Engineer: What surface of the target does this nanobody cover? The target is an SMI1/KNR4 family protein from Pseudomonadota.

Target: MARDQTIYLLEKMKNRNSRDPNHGTQILGASEPLLEISTFADSFVRPLSPMLRSRFQFCGSWKNARLSQNWLSLTEIRDAKNNETLSKWVALRTENSYDNDPPGCVAAENCAVFSYNPYEPEETYLVWEDGKEEPLVWEYFGWDYLRFENLNHYLEYIVGDRTVDDSGRIQAEP

Starting nanobody: QVQLQESGGGLVQPGGSLRLSCAASGTYKFRLSVGWYRQAPGKERELVASIGRKGKTFYAESVEGRFTISRDNVKNTLYLQMNSLKPEDTAMYYCRDYLDDSWGQGTQVTVSS

Analyst: It covers a patch of strands and loops where the target's aromatic Trp89, Phe141 and Trp143 lie among its acidic Glu120, Glu122, Asp144 and Asp166. Every structure and binding outcome here is computed, not measured. Numbering is sequential along each chain, without an antibody scheme. The starting nanobody is our first reference.

Engineer: Would ordering S33D with Y98F give me a better binder?

Analyst: No, a far worse one is predicted, with no reliable pose. In the reference, CDR1's Ser33 hydrogen-bonds to target Asp144 and the backbone of Phe141 and Trp143, while CDR3's Tyr98 hydrogen-bonds to target Glu120. Aspartate would bring negative charge beside an acid, and phenylalanine lacks tyrosine's hydroxyl. Either could hurt.

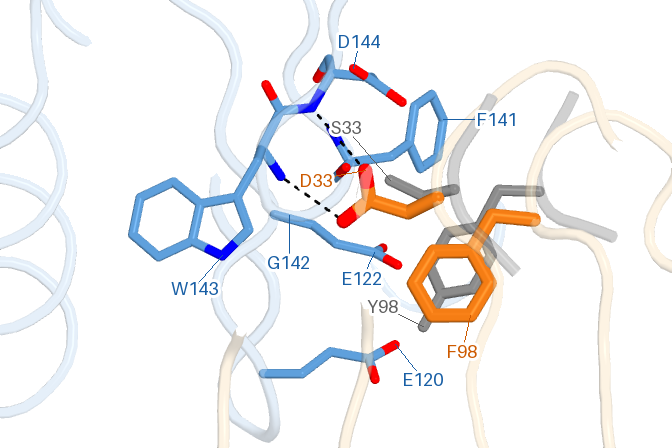
S33D and Y98F near target Glu120, Phe141 and Asp144, with old side chains gray, new ones orange and target residues blue. Only one of the repeated predictions is pictured each time, with dashes for its possible hydrogen bonds; the discussion ignores those that don't recur across predictions.

Engineer: I'm tempted to drop the design with R31W, L32H, R53Y and F58Y. Would I miss a better binder?

Analyst: No, predicted binding declines, and the pose is uncertain. The edits remove the salt bridges from CDR1's Arg31 to target Asp166 and from CDR2's Arg53 to target Asp144. Lost charge pairing is a plausible cause, but the binder's nonpolar contacts at 32 and 58 may change too.

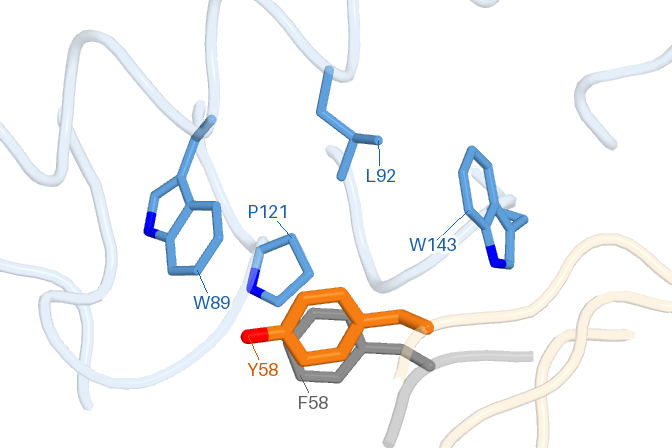
F58Y beside target Trp89, Pro121 and Trp143.

Engineer: Is binding preserved, improved or reduced following G52L and F58L?

Analyst: Greatly reduced in the prediction, which settles on no clear pose. CDR2's Gly52 grazes target Trp143 and Asp144, where a leucine may not fit. Binder Phe58 rests against target Trp89, Pro121 and Trp143, and leucine offers them no flat ring.

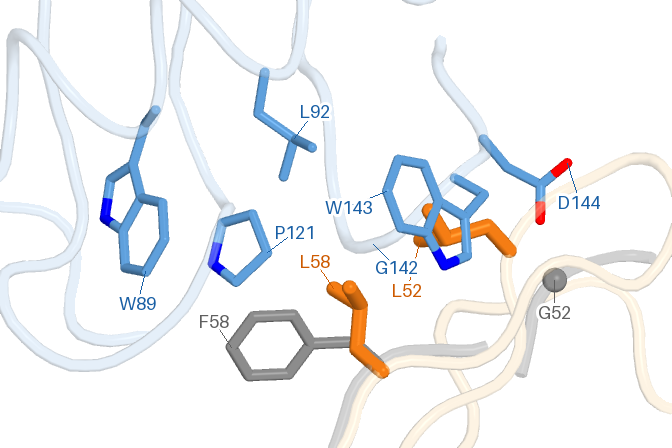
G52L and F58L laid onto the earlier design's pose, near target Trp89, Pro121, Trp143 and Asp144.

Engineer: True or false: combining L32F, R53Q, K56D and L99G would cost binding.

Analyst: True, the predicted loss is large, and the binder cannot be placed reliably. Binder Arg53 pairs with target Asp144, and Lys56 hydrogen-bonds to target Asn96. Removing both positive charges and adding an acid probably suits this acidic surface poorly, though the other edits may contribute.

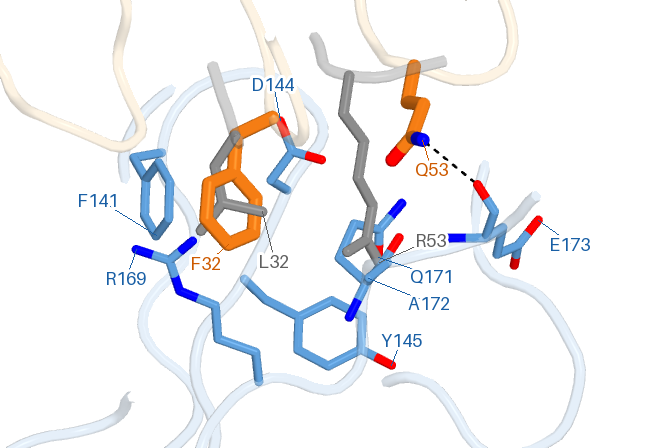
L32F and R53Q around target Phe141, Asp144 and Gln171.

Engineer: Is L32I with Y98Q an improvement or a regression against the reference?

Analyst: A predicted regression. Binder Leu32 sits against target Phe141 and Asp144, whereas isoleucine only brushes them. Binder Gln98 keeps the hydrogen bond to target Glu120 but gives up tyrosine's packing against Glu122 and Phe141. Binder Arg53 and Thr57 lose backbone hydrogen bonds and Arg96 its salt bridge, suggesting a generally looser fit.

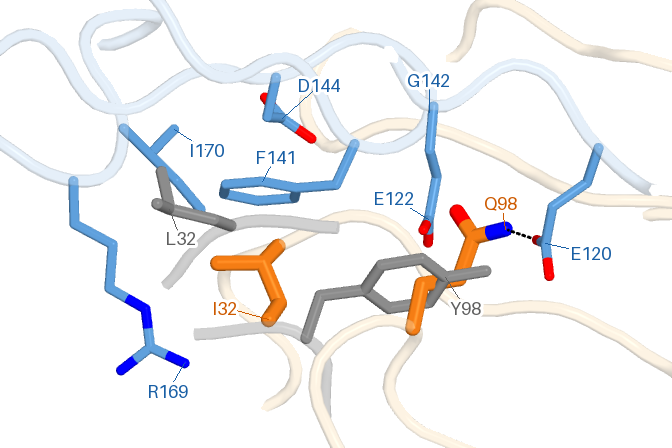
L32I and Y98Q near target Glu120, Phe141 and Asp144.

Engineer: Would ordering S33D with R96L get me a better binder?

Analyst: No, it is expected to be much worse, and no dependable pose emerges. Leucine cannot replace the salt bridge from CDR3's Arg96 to target Glu122. Both designs containing S33D fare badly, which casts suspicion on an acid beside target Asp144, although neither isolates it.

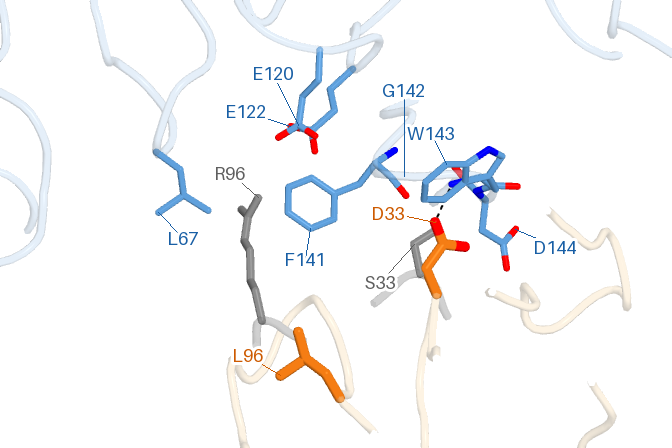
S33D and R96L near target Glu122, Phe141 and Asp144.

Engineer: If I drop L32M with F58Y from the panel, do I miss a better binder?

Analyst: No, it is predicted to bind about the same, so the reference stays. Binder Met32 keeps leucine's contacts and also reaches target Leu146. Binder Tyr58 meets the same target residues as phenylalanine. Both edits conserve the packing, without an evident gain.

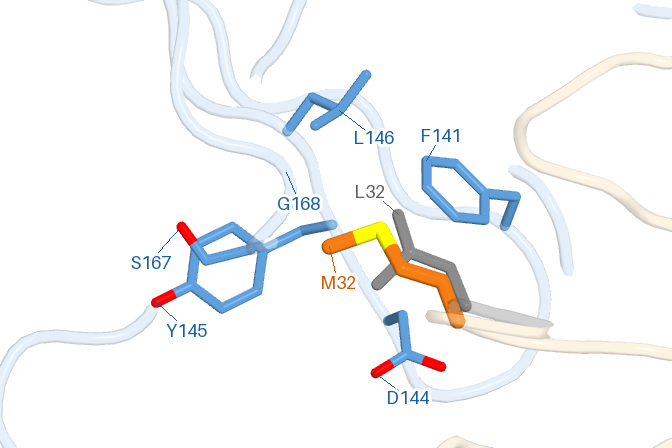
L32M beside target Phe141, Asp144 and Leu146.

Engineer: Following Y28K and Y98R, is binding preserved, improved or reduced?

Analyst: Improved in the prediction, so both edits enter the reference. Binder Arg98 gives up tyrosine's hydrogen bond to target Glu120 but forms salt bridges with Glu122 and Glu139 while still lying against Phe141. That may outweigh its closeness to target Arg66 and the loss of binder Arg96's bridge. Binder Arg31 also gains a bridge to target Asp165. CDR1's position 28 makes no lasting contact before or after, so Y98R is the likelier cause.

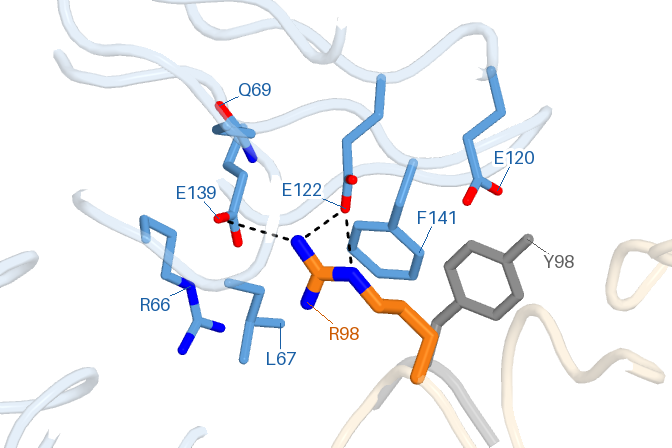
Y98R among target Arg66, Glu122, Glu139 and Phe141.

Engineer: True or false: L32Y, K56R, F58Y and R98N together would cost binding.

Analyst: True, predicted binding falls sharply. Binder Asn98 still touches target Phe141 but cannot form the salt bridges, and binder Arg96 regains only the one to Glu122. Binder Arg56 lacks lysine's hydrogen bond to target Asn96. These losses may explain the decline, since both new tyrosines still find packing partners.

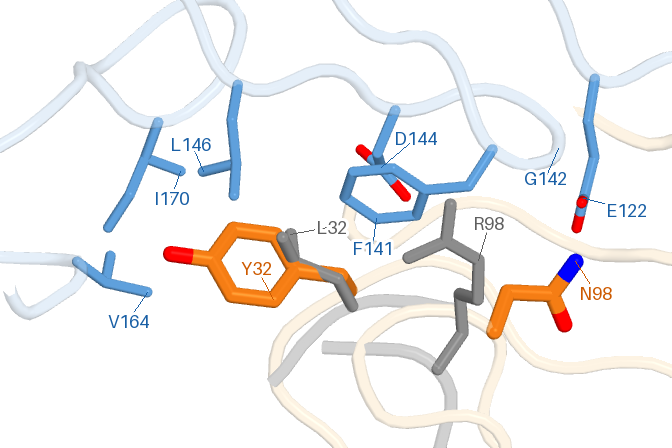
L32Y and R98N near target Glu122, Phe141 and Asp144.

Engineer: Is the R53P and R96L design an improvement or a regression?

Analyst: A large predicted regression, with no trustworthy pose. In this reference, binder Arg96 only skims target Leu67, while Arg53 makes a backbone hydrogen bond to target Asp144. Proline has no backbone NH to donate and restricts the loop, making it my main suspect.

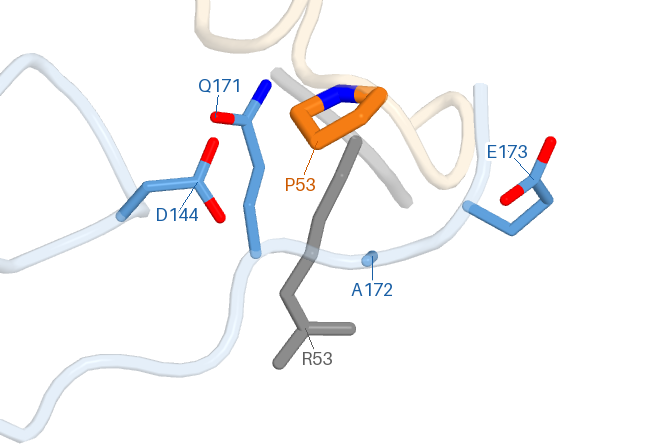
R53P beside target Asp144 and Gln171.

Engineer: Would I get a better binder by ordering S33T with R98A?

Analyst: No, a worse one is predicted. Binder Thr33 retains serine's hydrogen bonds, but Ala98 keeps only the contact with target Phe141. Binder Arg96 again takes up target Glu122, leaving Glu139 without its bridge. The missing arginine seems the likelier cause, though binder Leu32 also slips off target Phe141.

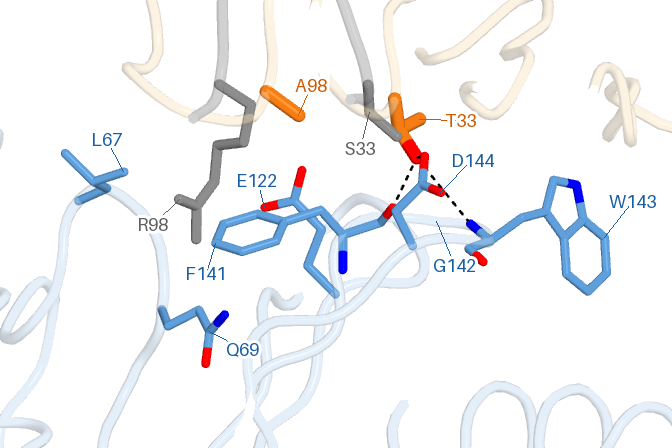
S33T and R98A near target Glu122, Phe141 and Asp144.

Engineer: I'm tempted to drop the design with S33K, K56L, T57A and F58V. Would that mean missing a better binder?

Analyst: No, expected binding declines. Binder Lys33 gains salt bridges to target Glu120 and Glu122 but loses serine's hydrogen bonds to the Phe141 backbone and, through its side chain, to Asp144. The CDR2 edits also forfeit hydrogen bonds to target Asn96 and Trp143. New charge pairs apparently cannot offset all that.

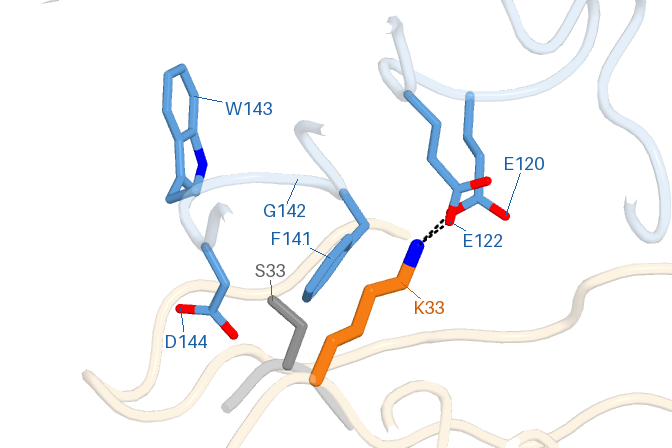
S33K near target Glu120, Glu122, Phe141 and Asp144.

Engineer: Do L32M and D101N leave binding preserved, improved or reduced?

Analyst: Improved, by prediction, and this becomes the reference. The contacts don't explain it. Binder Met32 meets target Phe141, Asp144 and Ile170 as leucine does, CDR3's Asn101 keeps aspartate's contact with target Leu67, and binder Arg31 loses its bridge to target Asp165. Shedding a negative charge near an acidic surface may help, but neither edit appears alone.

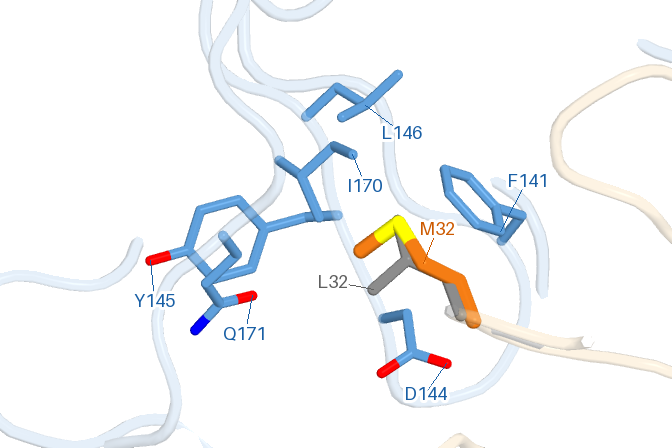
L32M against target Phe141, Asp144 and Ile170.

Engineer: True or false: K54R, F58L, R96L and L99G would cost the binder some binding.

Analyst: True, a great deal in the prediction. Binder Leu58 keeps target Pro121 but loses the ring's contact with Trp89. Gly99 loses leucine's backbone hydrogen bond to target Tyr157, perhaps because CDR3 becomes more flexible. Binder positions 54 and 96 also lose their contacts, so the blame may be shared.

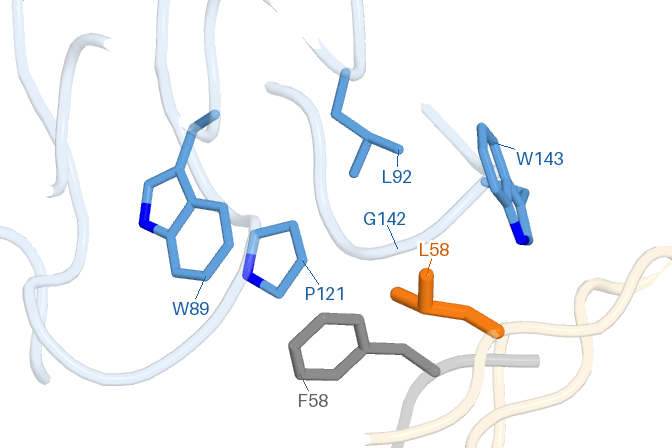
F58L near target Trp89, Pro121 and Trp143.

Engineer: Is the design with S33T, G55R, F58Y and D100F an improvement or a regression?

Analyst: A predicted improvement, and all four edits carry forward. Binder Thr33 and Tyr58 keep their predecessors' contacts, while positions 55 and 100 have no stable target partner before or after. Binder Arg98 gains contact with target Leu67, and Leu99 trades its hydrogen bond to target Tyr157 for packing against Val164. A more positive charge or a shifted CDR3 could help, but no single edit can take the credit.

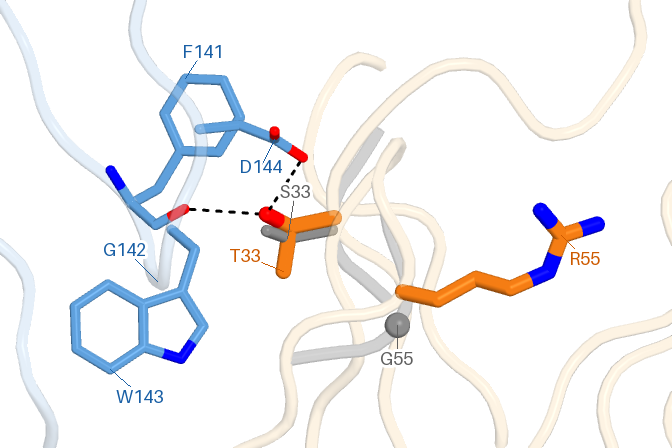
S33T and G55R, shown with target Phe141, Trp143 and Asp144.

Engineer: Which design is best overall?

Analyst: That last one, carrying Y28K, L32M, S33T, G55R, F58Y, Y98R, D100F and D101N. Its predicted binding is far better than the start's, and its interface is modelled with confidence.

Final nanobody: QVQLQESGGGLVQPGGSLRLSCAASGTKKFRMTVGWYRQAPGKERELVASIGRKRKTYYAESVEGRFTISRDNVKNTLYLQMNSLKPEDTAMYYCRDRLFNSWGQGTQVTVSS

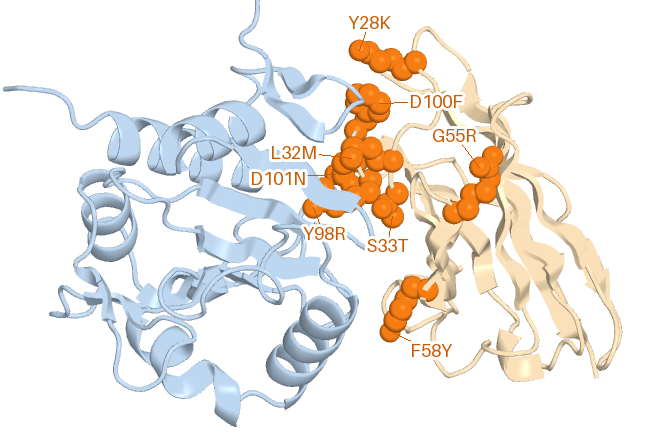
The final complex, target pale blue and binder pale orange, with side chains that differ from the start as orange spheres.

Engineer: So what does this target want from a binder?

Analyst: The predictions favor serine or threonine at binder position 33, hydrogen-bonding to target Phe141 and Asp144, with methionine or leucine packing beside it at 32. They favor arginine at binder 98 for target Glu122 and Glu139, and an aromatic ring at 58 for target Trp89 and Pro121. The best design also keeps Arg31 paired with target Asp166, Arg53, Lys56 and Thr57 hydrogen-bonded to target Asp144, Asn96 and Trp143 respectively, and framework Tyr37 and Leu47 against target Glu120.

They disfavor acids at binder 33 or 56, bulk at 52, proline at 53, glycine at 99, and losing the ring at 58 or the arginines at 96 and 98. Each improving design is more positively charged, but so is the one with Lys33, so charge seems to help only while the hydrogen bonds and packing survive. Because the edits come in groups, these preferences remain inferences.